# Changing a minibinder against a Microbacterium transcriptional regulator

The target is a transcriptional regulator from an unclassified Microbacterium.

Target sequence: MSRAESTDPVARLNDTFAPSVAFGLMAVLNDGADLEVETLRRIFPGDADGLRDAIRRLEAQRFVVVDRRLLRATGGDWVRTTPKGRAAFAAHLAALREIAWADEG

Starting minibinder: MKLSKEEREELKEMIKELVREVEEKHPDVPPKIRKLAEGDFDVDDDRELDLIVHLLYVLVLEYPEGREAYFEVMKKYYA

Co-folded model of the target and the binder:
């Protein structure tokens, strides 16, 4: 028997979102907007390598799509969330909500 | 990320203000979140600070009044 998986919201947190830039990226894209990577660099100016790593981390899990089509006249890549990524992020937020709304003893 | 000690203390005050703004309009704010308004957290512990910033995002999804304050926290935290 195990009650840890069903009763502990900390255990339901998704490690993919543990790096703060990865979490922040999903939070910014949560409305379903496509954002150019250049725009994301302005939002997260302190660590260009960290932003690139976060995008690749999320893309590897298929939580985001990076559009690299040659027809983009601006020359930039665009990022948007996927249904899988939005569902995973929603589950992560639900676990955080349980942590925040836990009753005092 | 590398925030100075003064920047971390400024961030702590910003977080406290955010929670106070939400509390004024929503007295049902959870006890764990309300403790943040009292400054009951360690801004030098990066793991705790990360969790708090993430919990604040959840808070302002529930209570949109705090969203402007959250953007300022986010800009400071991710600077």
């Amino acid at each position: 028997m195990s009650r840890a998986e069903s009763t502990d919201p900390v255990a339901r947190l998704n490690d993919t979102f543990a790096p703060s830039v990865a979490f922040g990226l999903m939070a910014v894209l949560n409305d379903g907007a496509d954002l150019e990577v250049e725009t994301l660099r302005r939002i997260f100016p302190g660590d260009a390598d960290g932003l690139r790593d976060a995008i690749r981390r999320l893309e590897a899990q298929r939580f985001v799509v990076v559009d690299r089509r040659l027809l983009r006249a601006t020359g930039g890549d665009w990022v948007r969330t996927t249904p899988k990524g939005r569902a995973a992020f929603a589950a992560h937020l639900a676990a955080l909500r349980e942590i925040a709304w836990a009753d005092e003893g | 990320m590398k925030l100075s000690k003064e920047e971390r203390e400024e961030l702590k005050e910003m977080i406290k203000e955010l929670v106070r703004e939400v509390e004024e309009k929503h007295p049902d704010v959870p006890p764990k979140i309300r403790k943040l308004a009292e400054g009951d957290f360690d801004v030098d512990d990066d793991r705790e600070l990360d969790l708090i910033v993430h919990l604040l995002y959840v808070l302002v999804l529930e209570y949109p009044e705090g969203r402007e304050a959250y953007f300022e926290v986010m800009k400071k935290y991710y600077a």

Every structure and every effect on binding described here comes from computation, not experiment.

## 1. What does M74F do in the binder's helix 4?

It is predicted to boost binding greatly. The original methionine has no steady contact with the target, whereas phenylalanine settles against target residues V28, I43 and F44. A rigid aromatic ring probably fills this hydrophobic patch better than a flexible chain can. The M74F variant becomes the baseline, the best design so far, on which further changes are made.

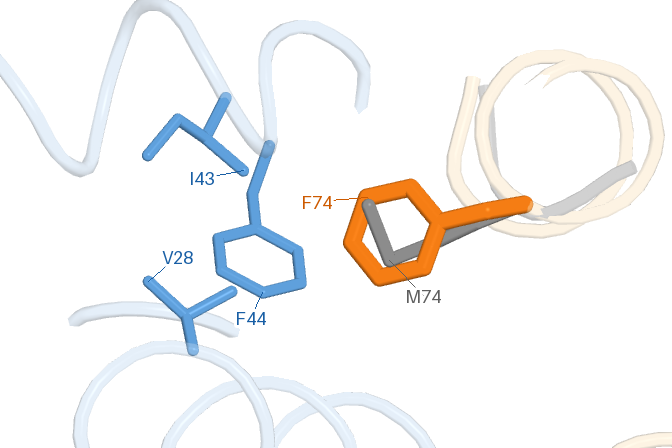
M74F, with the old side chain in gray, the new one in orange, and target residues V28, I43 and F44 in blue. The close-ups each come from a single predicted structure, whose polar contacts are dashed; some don't hold up in repeat predictions, and the text doesn't count them.

## 2. How does V58A+Y78I fare?

This variant underperforms the baseline in silico by a wide margin. In helix 3, binder V58 nestles against target L93, L96 and R97, which alanine hardly reaches. In helix 4, binder Y78 hydrogen-bonds to the backbone of target S20 and G24. Isoleucine still touches S20 and F44 but makes neither bond. Both changes remove contacts, so the blame cannot be assigned to just one.

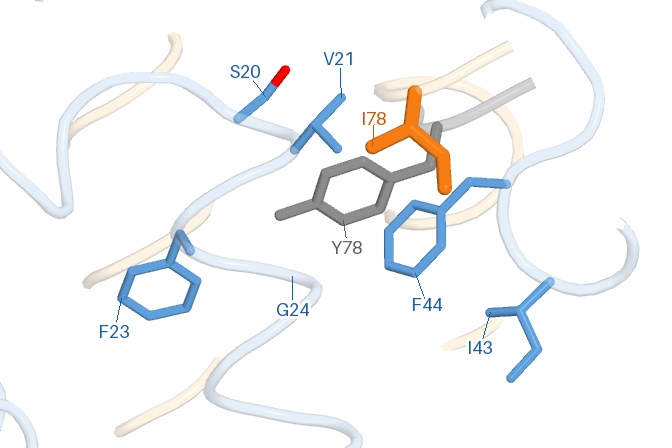
Y78I beside target residues including S20, G24 and F44.

## 3. Does K35R in helix 2 make a difference?

Predicted binding stays about the same, and the baseline keeps its lysine. Binder K35 forms a salt bridge with target E104. Arginine carries the same charge but finds no stable partner, while binder K32 gains a hydrogen bond to the backbone of target I99. Either the two effects offset each other or the salt bridge contributes little.

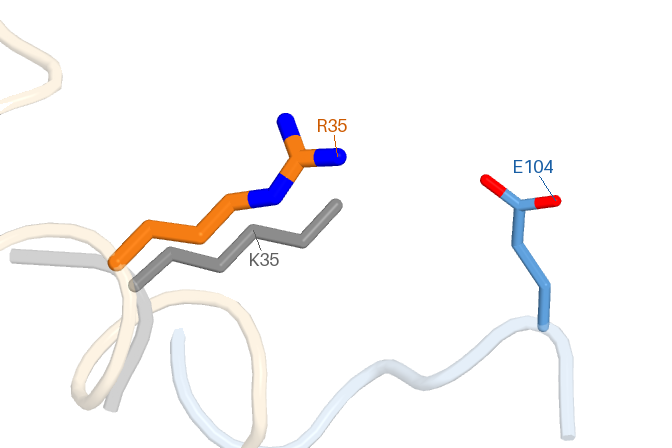
K35R with target residue E104.

## 4. What happens with K32P?

The change is predicted to diminish binding. From helix 2, binder K32 lies against target I99 and E104, while proline only grazes I99 and A100. The short ring lacks lysine's reach, and it also restricts the backbone and removes its amide hydrogen. Any of these could contribute to the loss.

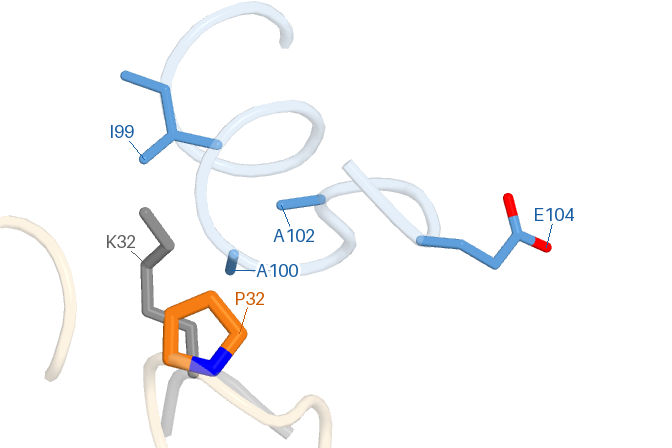
K32P near target I99, A100, A102 and E104.

## 5. How does I33V+Y57K compare with the baseline?

It underperforms severely in silico. In the baseline, binder I33 in helix 2 touches target A100. Binder Y57 in helix 3 sits among target F23, A27, F89 and L93 and hydrogen-bonds to N30. The variant cannot be placed reliably on the target, so its contacts are unknown. A charged lysine would plausibly suit that greasy pocket poorly, though the shorter valine may also matter.

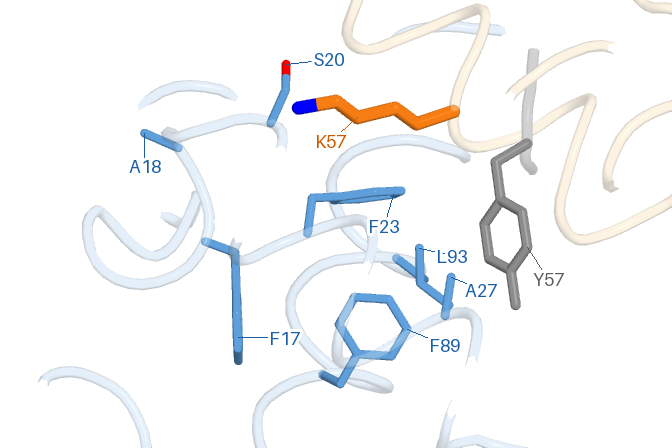
Y57K with target residues including F23, A27, F89 and L93.

## 6. What about D50G+Y57K?

This pair, both in helix 3, is predicted to diminish binding sharply, and again no dependable complex emerges. Glycine removes the side chain through which binder D50 hydrogen-bonds to target S20, and it tends to loosen helices. Y57K is shared with the previous variant, which makes it the natural suspect, but neither variant tests it alone.

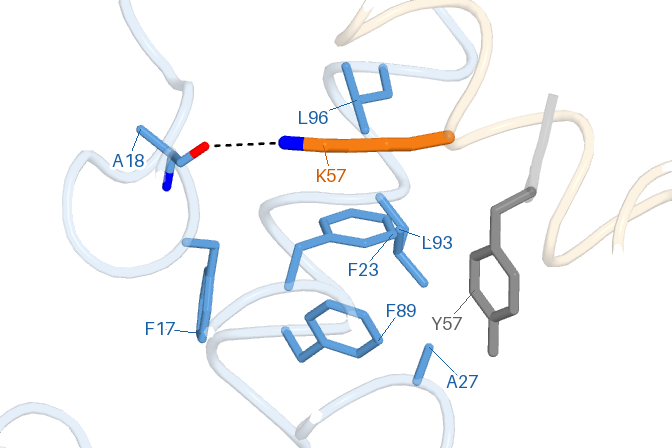
Y57K shown alongside target F23, A27, F89, L93 and L96.

## 7. What is the effect of Y63M in the loop after helix 3?

The variant underperforms in silico. Binder Y63 rests against target W101, whereas methionine makes no lasting contact. Binder P30 and I33 also lose touch with target A100, as does binder E62 with W101. New hydrogen bonds from binder Y57 and R67 to the target backbone around A27 and V28 apparently do not compensate. The aromatic ring may help seat this edge of the interface.

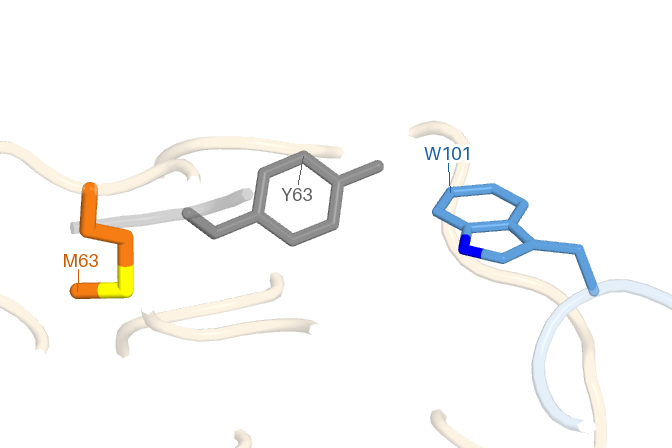
Y63M next to target W101.

## 8. How does the binder respond to P30S?

A large drop in binding is predicted. Binder P30, in the loop before helix 2, lies against target A100 and W101. Serine keeps the W101 contact and adds a hydrogen bond to the A100 backbone, while binder E62 loses its contact with W101. Proline's nonpolar ring and its stiffening of the loop seem to be worth more than the new bond.

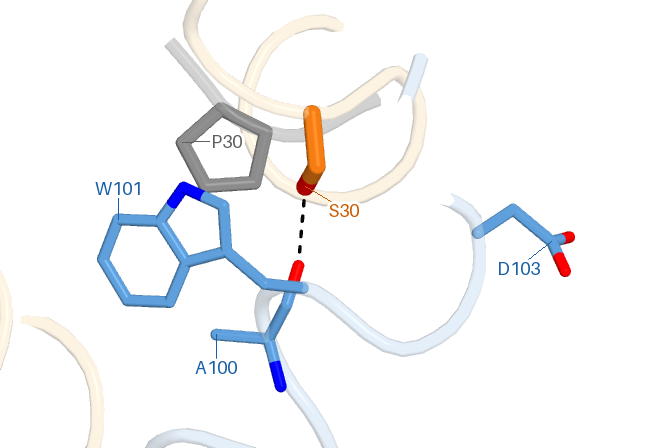
P30S with target A100, W101 and D103.

## 9. Where does Y57F+Y63L land?

In silico, it underperforms the baseline. Phenylalanine at binder position 57 keeps the contacts with target F23, A27, F89 and L93 but has no hydroxyl to offer N30. Leucine at loop position 63, like methionine before it, loses target W101. Other contacts shift too, including a new salt bridge between binder R67 and target D31. Either change could account for the decline.

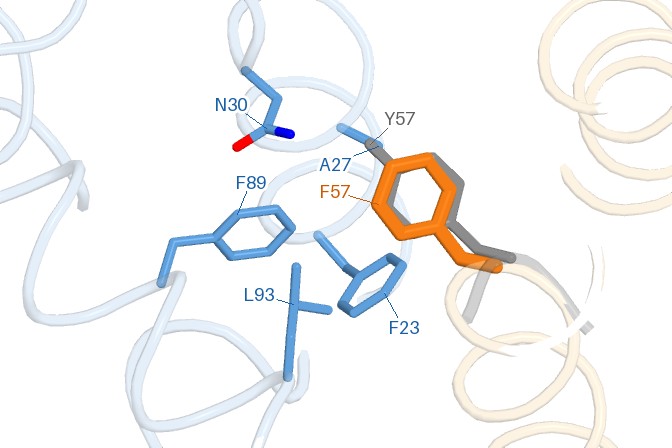
Y57F among target F23, A27, N30, F89 and L93.

## 10. What does Y57I do on its own?

It is predicted to diminish binding drastically, leaving no trustworthy bound arrangement. This variant isolates binder position 57 and suggests that being hydrophobic is not enough there. Branched isoleucine probably cannot cover target F23, A27, F89 and L93 as a flat ring does, and its side chain cannot hydrogen-bond to N30. Only designs with tyrosine or phenylalanine here have a well-defined modelled complex.

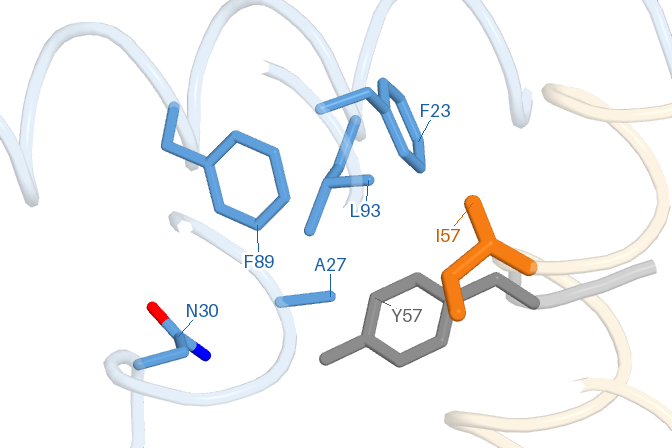
Y57I with target F23, A27, N30, F89 and L93.

## 11. How does P30E+K35R turn out?

The variant underperforms heavily in silico, and its position on the target is uncertain. It replaces both the loop proline that meets target A100 and W101 and the helix 2 lysine that pairs with target E104. Since K35R alone is roughly neutral, P30E is the likelier cause. That fits P30S, which also trades proline for a more flexible, polar residue.

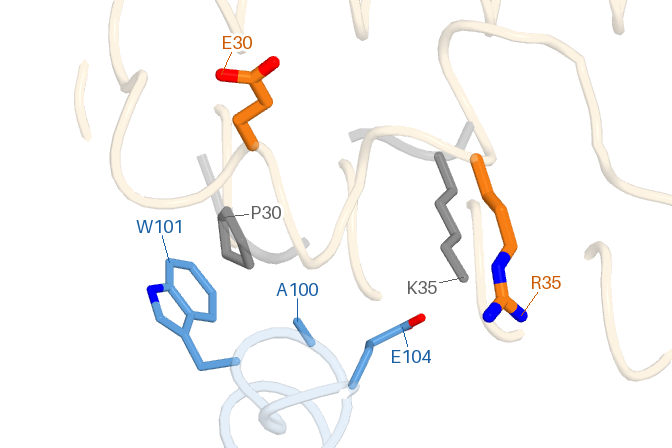
P30E+K35R laid onto the earlier design's pose, with target A100, W101 and E104.

## 12. What comes of V58L in helix 3?

Predicted binding falls steeply. Binder V58 fits against target L93, L96 and R97, but the leucine variant yields no reliable complex to inspect. Leucine is a carbon larger and branches farther from the backbone, so it may crowd a snug site. Given alanine's poor reach in V58A+Y78I, the space appears to be about valine-sized.

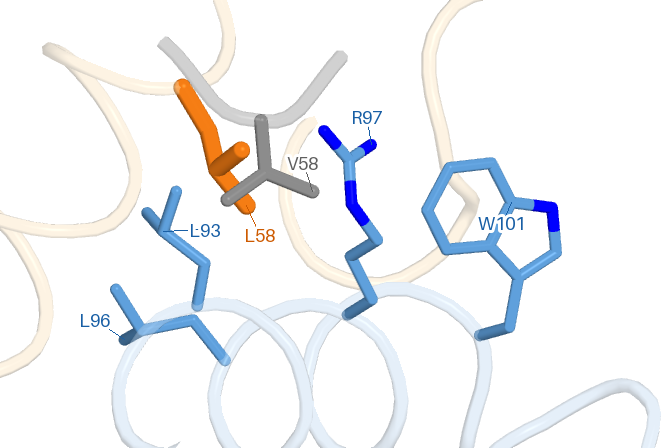
V58L beside target L93, L96, R97 and W101.

## 13. How does Y78Q in helix 4 perform?

It underperforms the baseline by a long way in silico. Binder Y78 contacts target S20, G24 and F44 and hydrogen-bonds to the backbone of the first two. Glutamine keeps only F44 from that set and bonds to the I43 backbone instead. Binder F74 also loses target I43, and binder E62 and Y63 lose W101. Tyrosine probably suits this site because it combines a broad ring with a polar tip, which neither glutamine nor isoleucine does.

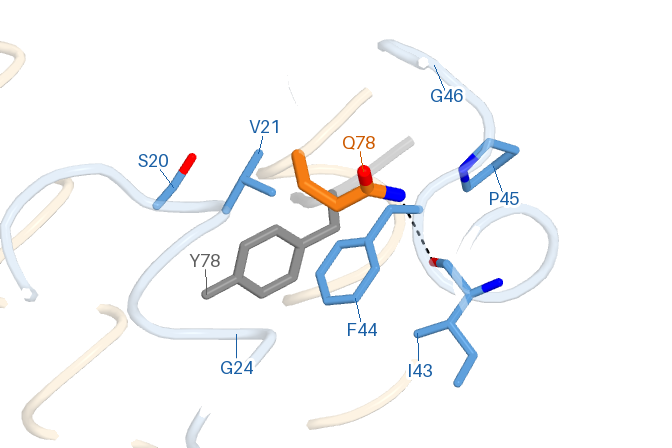
Y78Q with target residues including S20, G24, I43 and F44.

## 14. What follows from L55K?

This helix 3 change is predicted to diminish binding. Binder L55 spans target L96, I99 and A100, while lysine touches only I99. The carbon chain of lysine can make some nonpolar contact, but its charged end is likely a poor match for this hydrophobic stretch of target helix.

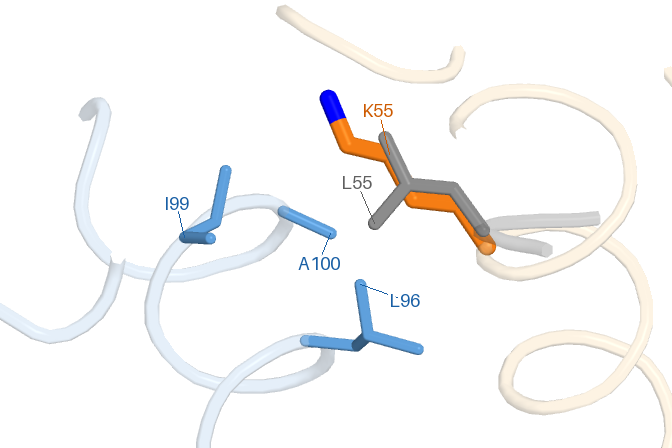
L55K near target L96, I99 and A100.

## 15. What does L59Y+E62L do in helix 3?

The pair underperforms markedly in silico. In the baseline, binder L59 only brushes target W101, and binder E62 leans on it. The variant has no convincing placement, so contacts cannot explain the result. A bulky tyrosine might crowd W101, or removing an acid near target R97 might be costly.

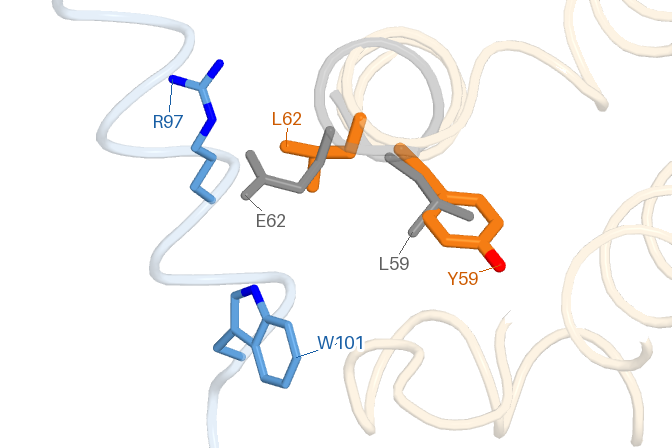
L59Y+E62L with target R97 and W101.

## 16. How does K32R+E62D measure up?

It outperforms the baseline in silico. In helix 2, binder R32 trades lysine's contacts with target I99 and E104 for contact with A100, including a hydrogen bond between the two backbones. In helix 3, binder D62 gives up target W101 and forms a salt bridge with R97, a pairing that E62 makes in the starting design but not in the M74F baseline.

Binder P31 also gains W101, while binder I33 and Y63 lose their target contacts. This edge seems to settle into a better fit, though neither change can be credited alone. Both join M74F in the new baseline.

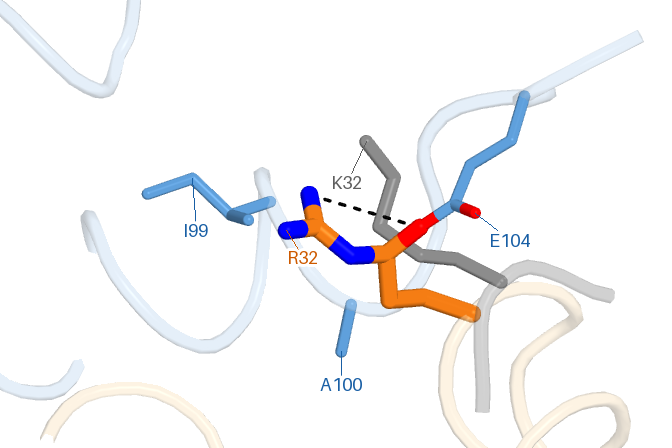
K32R beside target I99, A100 and E104.

## 17. What is the result of H54Q in helix 3?

The change is predicted to boost binding. Binder H54 touches only target F23. Glutamine keeps that contact, adds L96 and hydrogen-bonds to H92, probably because its flexible chain can position a polar group where histidine's ring cannot. Elsewhere, binder F74 gains target G24, and binder Y77 loses its hydrogen bond to target S20. H54Q is carried into the baseline.

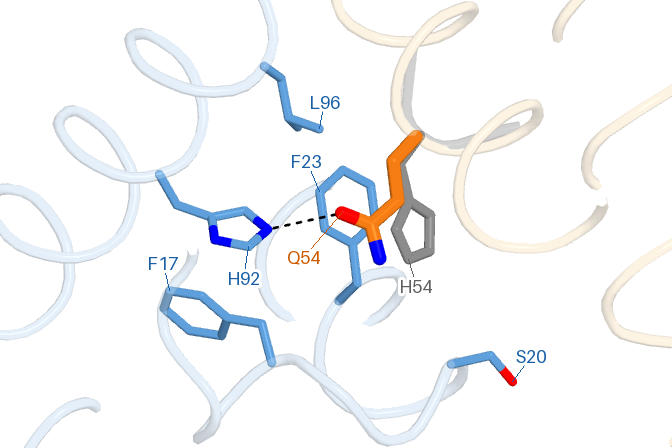
H54Q with target residues including F23, H92 and L96.

## 18. How does L61M in helix 3 play out?

It is predicted to diminish binding substantially. Methionine makes fuller contact with target L93 than binder L61 does, and some other contacts appear. However, binder Y57 loses its hydrogen bond to target N30, and binder F74 and D50 lose target V28 and S20, respectively. The longer side chain may improve its own fit by nudging more valuable residues out of place.

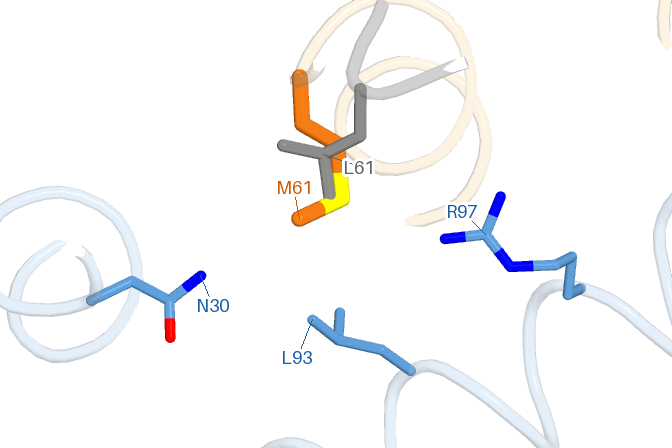
L61M near target N30, L93 and R97.

## The best design and what the target wants

The best design is K32R+H54Q+E62D+M74F. It far outperforms the starting minibinder in silico, and its interface is modelled with confidence.

Final sequence: MKLSKEEREELKEMIKELVREVEEKHPDVPPRIRKLAEGDFDVDDDRELDLIVQLLYVLVLDYPEGREAYFEVFKKYYA

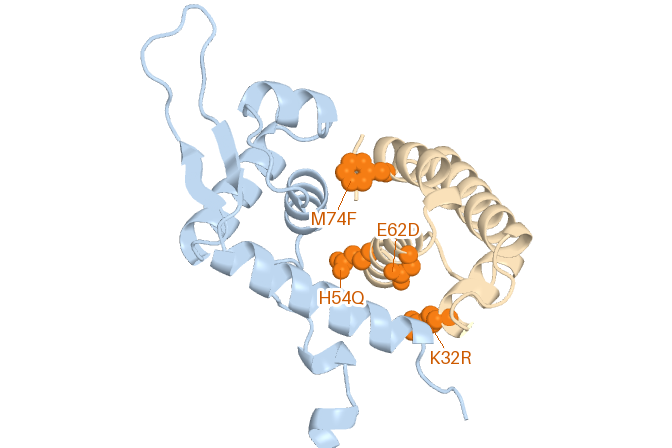
The final complex, with the target in pale blue, the binder in pale orange and the changed side chains as orange spheres.

The predictions favor aromatic anchors on the binder: Y57 in the target pocket of F23, A27, F89 and L93, F74 on the V28, I43 and F44 patch, and Y78 against S20 and G24. Both tyrosines also supply hydrogen bonds. Along the target helix from L93 to W101, they favor closely fitted nonpolar residues, namely binder L55, V58 and the loop residue P30.

Polar side chains are favored where they meet a partner, as binder Q54 does with target H92. Binder D62 at target R97 and binder R32 at target A100 are supported only as a pair.

The same predictions argue against removing the aromatic anchors, replacing P30 with a polar residue, putting proline at binder position 32, or pointing lysine at hydrophobic surfaces. They also discourage enlarging binder V58 or lengthening L61. An extra contact is not expected to help if it comes at the expense of the anchors.